Scientist: The target is a bacterial LemA family protein, with this sequence: MDFLKALKPIHWILGAVAILFLMGWSSYNSFVTQTNAIEGQWKQVEVQYQRRFDLIPNLVESVKGLQAQEQKIFGDIANARTAYTGAKTTDAKVQAANQLESGLGRLIAIFENYPQIKSDQAVLKLMDELSGTENRVSVERRRYNEFVQSYNTATSVLPGKFFASLFGFGSKTYFEAADGSENPPKVQF

The starting minibinder is: RARRALRILALLLAFFVDLHFFQKKFQAKLQKAQRDYPRDPEPAPPYDDDGRRNRRYRRRDRRFRRLSRRLQRDYFRRRRRIIRRFLRRLRRAR

A model of the two together, with the target as the first chain:
Amino acid sequence: MDFLKALKPIHWILGAVAILFLMGWSSYNSFVTQTNAIEGQWKQVEVQYQRRFDLIPNLVESVKGLQAQEQKIFGDIANARTAYTGAKTTDAKVQAANQLESGLGRLIAIFENYPQIKSDQAVLKLMDELSGTENRVSVERRRYNEFVQSYNTATSVLPGKFFASLFGFGSKTYFEAADGSENPPKVQF
Amino acid sequence: RARRALRILALLLAFFVDLHFFQKKFQAKLQKAQRDYPRDPEPAPPYDDDGRRNRRYRRRDRRFRRLSRRLQRDYFRRRRRIIRRFLRRLRRAR
């Protein structure tokens, strides 16, 4: 049946516009829902990172006497803490958390070269507390990245990219992989 | 002429609708997988063998990563297929 051919061209234009409007409506609601899911998941991560950042001054004080080239790592960790405290957006806080994890990873690797520090009971206790938060942070951080990945996929490929650009939805920052011992996320691109 | 332009517009609209619903189905599937992934923020056990806890966490995380990679790979493969089908139809309509 050629019912579609019987309609005037103006009816086809109106139908197309209505369909595009409904697609835009659906996309906007989806982007808002995913953004809210990301912010909600950030709340789950936030407490764990606040605990980690609260441990940093005590750790730095415990190892303050290390050689000058190790002082750069302490500076990097202190800068990450300052950036986190000053951050006004979740993306900026995620970036500061990534900087912290990179600095902590390097610091832990260096402790193997300083047996007198490694045997200090105060340092051992602080390292145990950091390790205790790592499992919880790791799970919540990975879940955050999956929400971000879902959102970044929706906003960076067509047709969602068109609507994301129209409505002003930009990409979100991932938490980076800790230690770099795992496979890079090459499949993501 | 006008008939060809209308056919091309219909193909473009159908293509966008296909991609839109395909993308929504994938997002729903991915979100369901994310929601069903076991969250295990249980309190640290008092026992000394952190190796068992770490192995359990790593195994679950590895399983979820494989699922996520497979879903992403399947998404882009099927999306590419939809795009190819559209391009063939567009070429015929020209």

Colleague: All structures and outcomes here are computational predictions, not measurements.

Scientist: Are the binder swaps R53G and S68R likely to reinforce the interaction?

Colleague: Yes, likely reinforced, making this the running best. In helix 2, S68 hydrogen-bonded to target E146. The longer arginine lies against E146 and bonds to its backbone and to target Q149. Loop position 53 makes no lasting contact either way, but the pose shifts, so I can't divide the credit.

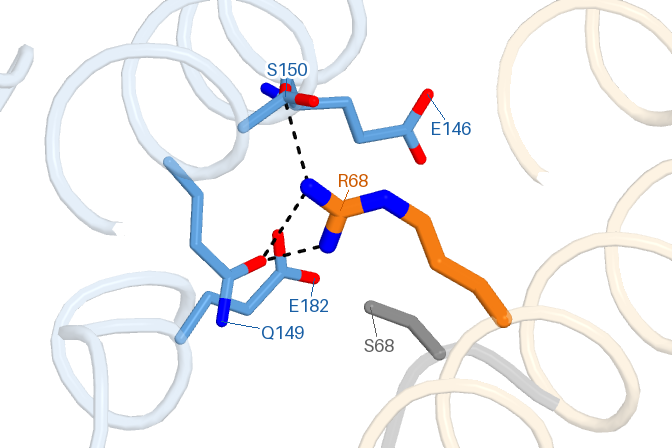
S68R near target E146 and Q149, with the old side chain gray, the new one orange and target residues blue. Only one of the repeated predictions is pictured each time, with dashes for its possible hydrogen bonds; the text follows the consensus of the predictions, so the two can differ.

Scientist: Does binding get worse or better with L19V and Q31I?

Colleague: Much worse, most likely, with no reliable pose. In helix 1, L19 rested on target P159, which the shorter valine may not reach, while Q31 only grazed target T33.

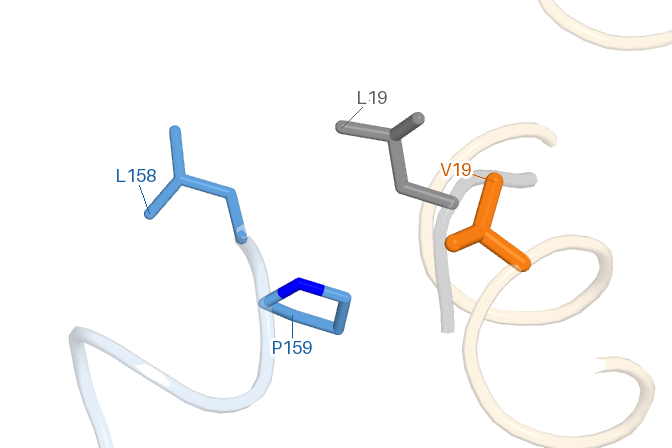
L19V near target L158 and P159.

Scientist: Judge R3A, Q34Y and D61Y: does binding drop?

Colleague: Yes, it is predicted to drop. Position 3 stays out of contact. Y34, in helix 1, presses on target E146 and F147, which glutamine only brushed. Y61, in helix 2, trades a salt bridge with target R142 for packing. Binder P46 also leaves target V139, but the culprit is unclear.

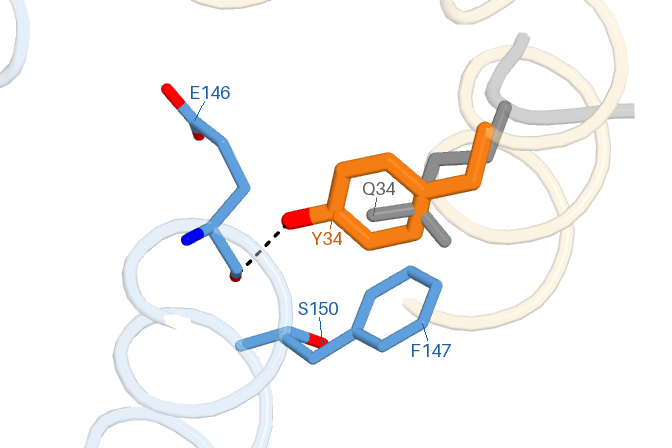
Q34Y near target E146 and F147.

Scientist: With Q27R, Y47L and D48V, does it bind more tightly or more loosely than the running best?

Colleague: Far more loosely, by prediction, and the pose is uncertain. Q27, in helix 1, hydrogen-bonded to target S150. In the loop, Y47 leaned on target N135 and D48 skimmed it. Disturbing both patches may be too much.

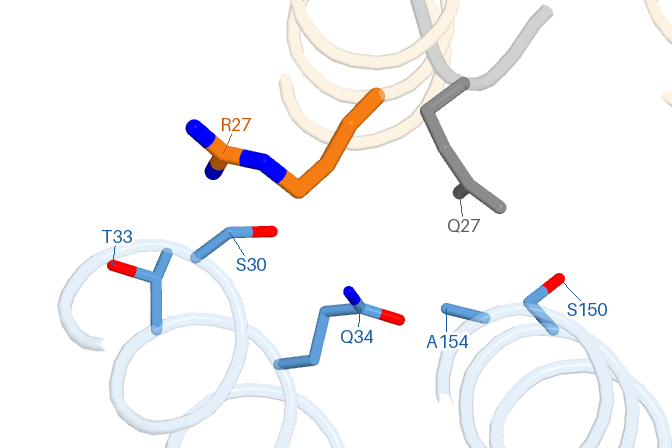
Q27R near target Q34 and S150.

Scientist: Is the trial with R3A, D48E and R68L an upgrade or a downgrade?

Colleague: A predicted downgrade. Neither A3 nor E48 holds on to the target. L68 still lies against target E146 but cannot make arginine's hydrogen bonds to that backbone and Q149, a plausible cost.

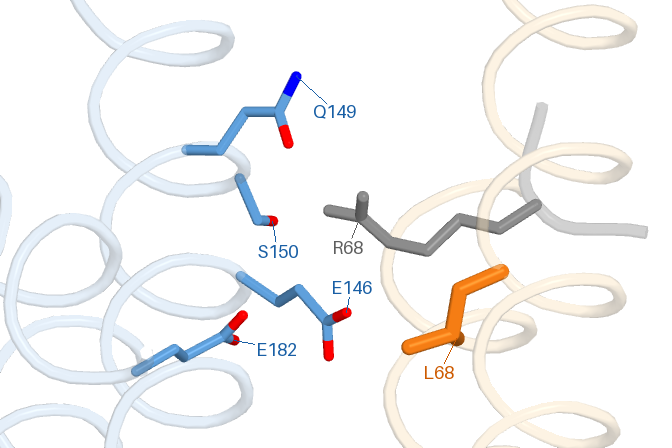
R68L near target E146 and Q149.

Scientist: Choose a label for H20M, P46W and R79L: beneficial, detrimental or neutral.

Colleague: Strongly detrimental in the model, with no trustworthy pose. Each replaces a contact: H20 in helix 1 with target M23, P46 in the loop with target V139, and R79 in helix 2 with target V157 and the L158 backbone. Any could matter.

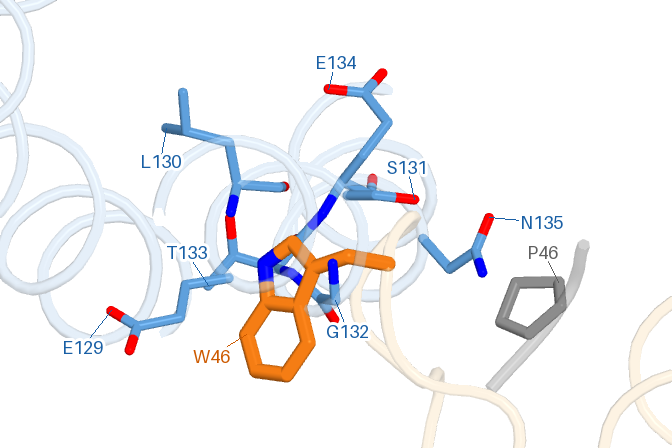
P46W near target S131, G132 and N135, with the variant laid onto the earlier pose.

Scientist: Are L13W and H20K likely to reinforce the interaction?

Colleague: No, likely badly undermined, and the placement is doubtful. In helix 1, L13 grazed target I19 and H20 sat on target M23. Tryptophan's bulk or lysine's charge may suit this greasy stretch poorly.

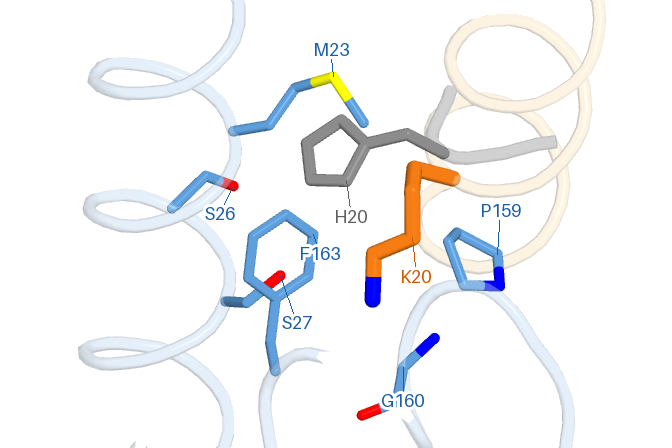
H20K near target M23 and S26, with the variant laid onto the earlier pose.

Scientist: Worse or better with L6F and L13H?

Colleague: Worse, most likely, again without a dependable pose. L6, early in helix 1, had no stable contact. Like tryptophan, histidine at 13 may fit beside target I19 less well than leucine, though neither was tested alone.

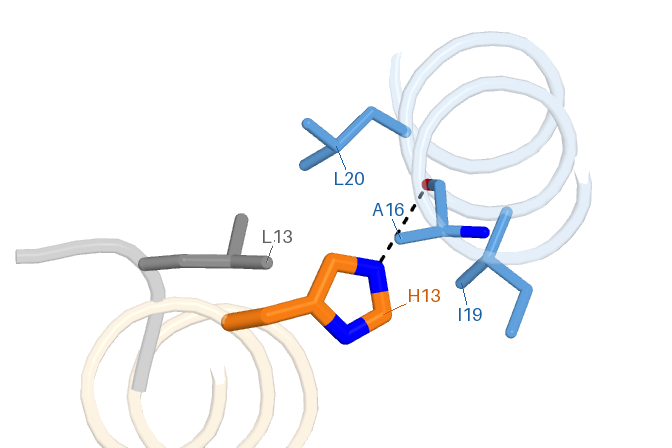
L13H near target A16, I19 and L20.

Scientist: Does binding drop with Q31N and R79A?

Colleague: Yes, a steep drop is predicted, and the pose is unresolved. Q31 hardly met the target. Alanine, like leucine earlier, lacks R79's side-chain hydrogen bond donors for the target's L158 backbone, which may explain both trials.

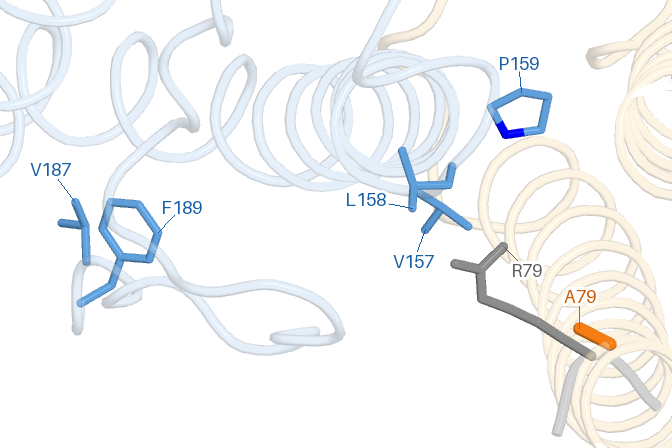
R79A near target V157 and L158.

Scientist: Tighter or looser with D61Y and Q72Y?

Colleague: Much tighter, by prediction, so both carry forward. In helix 2, D61 paired with target R142 but sat near the like-charged E146. Tyrosine packs on R142 and hydrogen-bonds to E146. Y72 exchanges a hydrogen bond to target Q149 for packing across Q149 and T153. D61Y appeared in a losing trial, so its partners seem to matter.

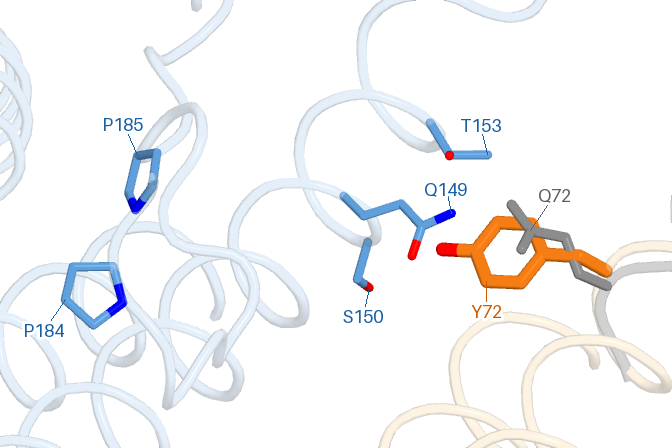
Q72Y near target Q149 and T153.

Scientist: Upgrade or downgrade for A10E, F16I and V17P?

Colleague: Neither; a predicted sideways move, so they aren't kept. In helix 1, F16 covered target L20, M23, P159, F162 and F163, and isoleucine retains only M23. New packing may compensate: E10 on target W12, and P17 on target I19 and M23.

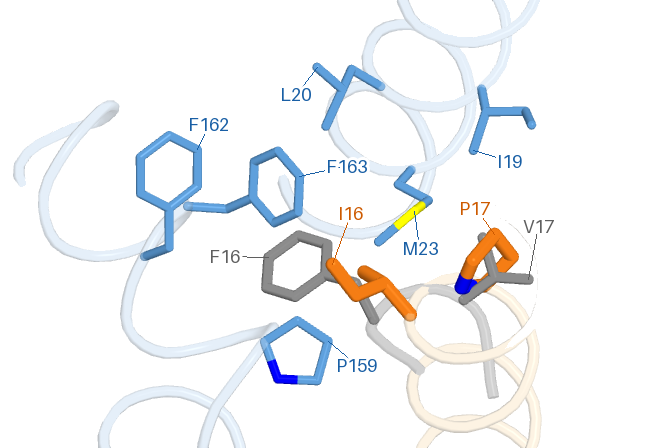
F16I and V17P near target I19, M23 and P159.

Scientist: Which label fits L9D and Y72N?

Colleague: Detrimental, the model suggests. Position 9 in helix 1 engages nothing either way. The small N72 gives up the ring's packing on target Q149 and T153, and binder Q27 loses its bond to target S150. That supports a role for Y72.

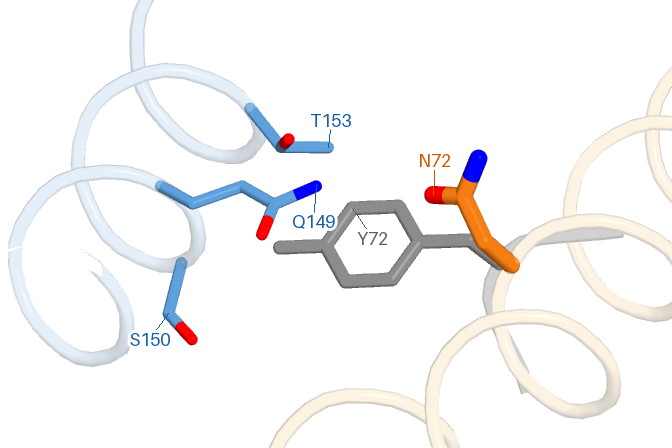
Y72N near target Q149 and T153.

Scientist: Are Q23M, R58E and Y75F likely to reinforce the interaction?

Colleague: Yes, likely reinforced, and they join the running best. In helix 1, binder M23 replaces a hydrogen bond to the target's A154 backbone with packing on T153 and A154. In helix 2, R58 had no regular partner, whereas glutamate forms a salt bridge with target R142. Position 75 stays peripheral. Packing and charge pairing may both help.

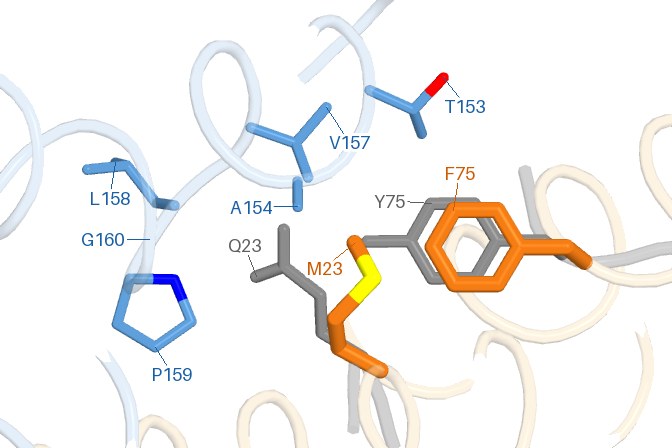
Q23M and Y75F near target T153, A154 and V157.

Scientist: Worse or better with F26Y and P45E?

Colleague: Worse, most likely. Position 26 in helix 1 loses a faint touch on target T153, and loop position 45 loses its backbone hydrogen bond to target S131. Proline's rigidity may have held that backbone in place.

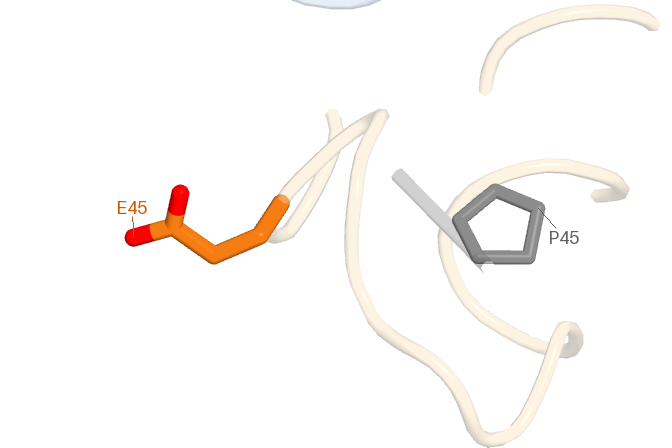
P45E, with the old binder laid onto the new pose and no target residue close enough to draw.

Scientist: Does binding drop with L19E, E42Y and R65P?

Colleague: Yes, sharply in the prediction, and the pose moves. The charged E19 barely reaches target P159, where leucine packed. Loop residue Y42 meets target Q48 and R136, replacing a backbone bond to N135. Position 65 remains marginal, but proline could distort helix 2.

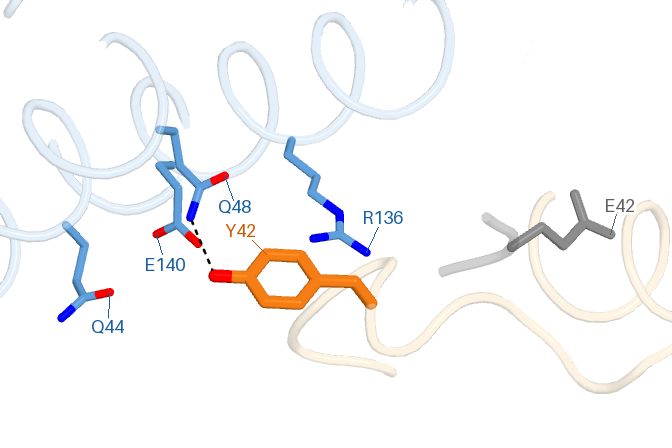
E42Y near target Q48 and R136, with the old binder laid onto the new pose.

Scientist: Tighter or looser with P38T and E58L?

Colleague: Far looser, by prediction, with a shifted pose. Loop position 38 only skims the target either way. L58 settles on target N135 and cannot form the salt bridge to R142, perhaps freeing the binder to slide.

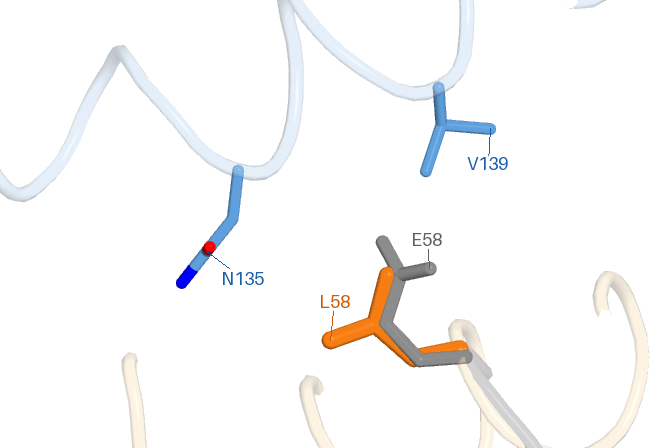
E58L near target N135 and V139, with the old binder laid onto the new pose.

Scientist: Upgrade or downgrade for L12I, Q34Y and R65E?

Colleague: A predicted downgrade. Position 12 in helix 1 remains unengaged. Y34 packs on target E146 and F147, but binder Y37 loses packing on target V139 and E146. E65 also brings negative charge near E146, so crowding or repulsion could be responsible.

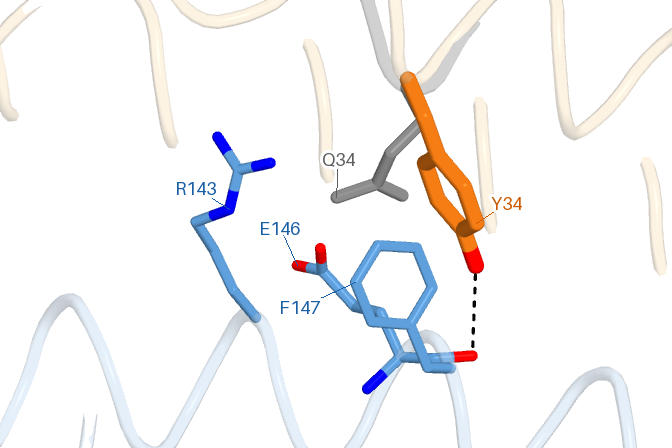
Q34Y near target R143, E146 and F147.

Scientist: Which design is best overall?

Colleague: The one carrying Q23M, R53G, R58E, D61Y, S68R, Q72Y and Y75F. It is predicted to bind far better than the start, with a confidently modelled interface: RARRALRILALLLAFFVDLHFFMKKFQAKLQKAQRDYPRDPEPAPPYDDDGRGNRRYERRYRRFRRLRRRLYRDFFRRRRRIIRRFLRRLRRAR

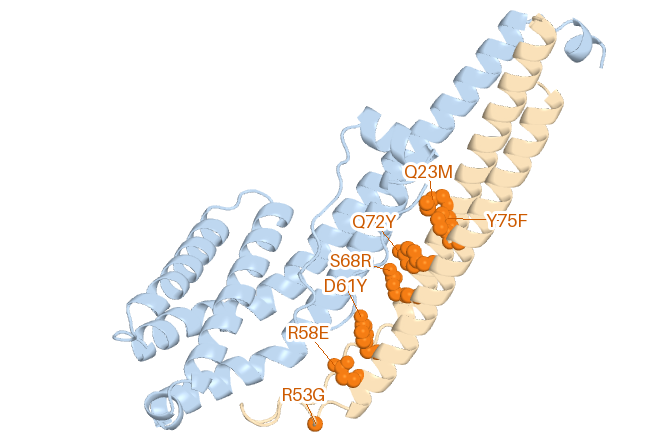
The final complex, with the target pale blue, the binder pale orange and changed side chains as orange spheres.

Scientist: What does this target want from a binder?

Colleague: The predictions favor side chains that both pack and hydrogen-bond along helix 2: Y61 at target R142 and E146, R68 at E146 and Q149, Y72 at Q149 and T153, and R79 at V157 and L158. An acid at binder position 58 complements target R142.

In helix 1, they favor nonpolar L13, L19 and M23 against target I19, P159 and A154 respectively, with H20, Q27 and Q34 supplying hydrogen bonds. In the loop, Y37 grips target V139 and R143, while the backbone at 42 and 45 bonds to target N135 and S131.

They argue against charge at binder position 19, tyrosine at 34, acid at 65, proline within helix 2, and stripping the hydrogen-bonding groups from 68 or 79. Since swaps always came in groups, each preference remains an inference.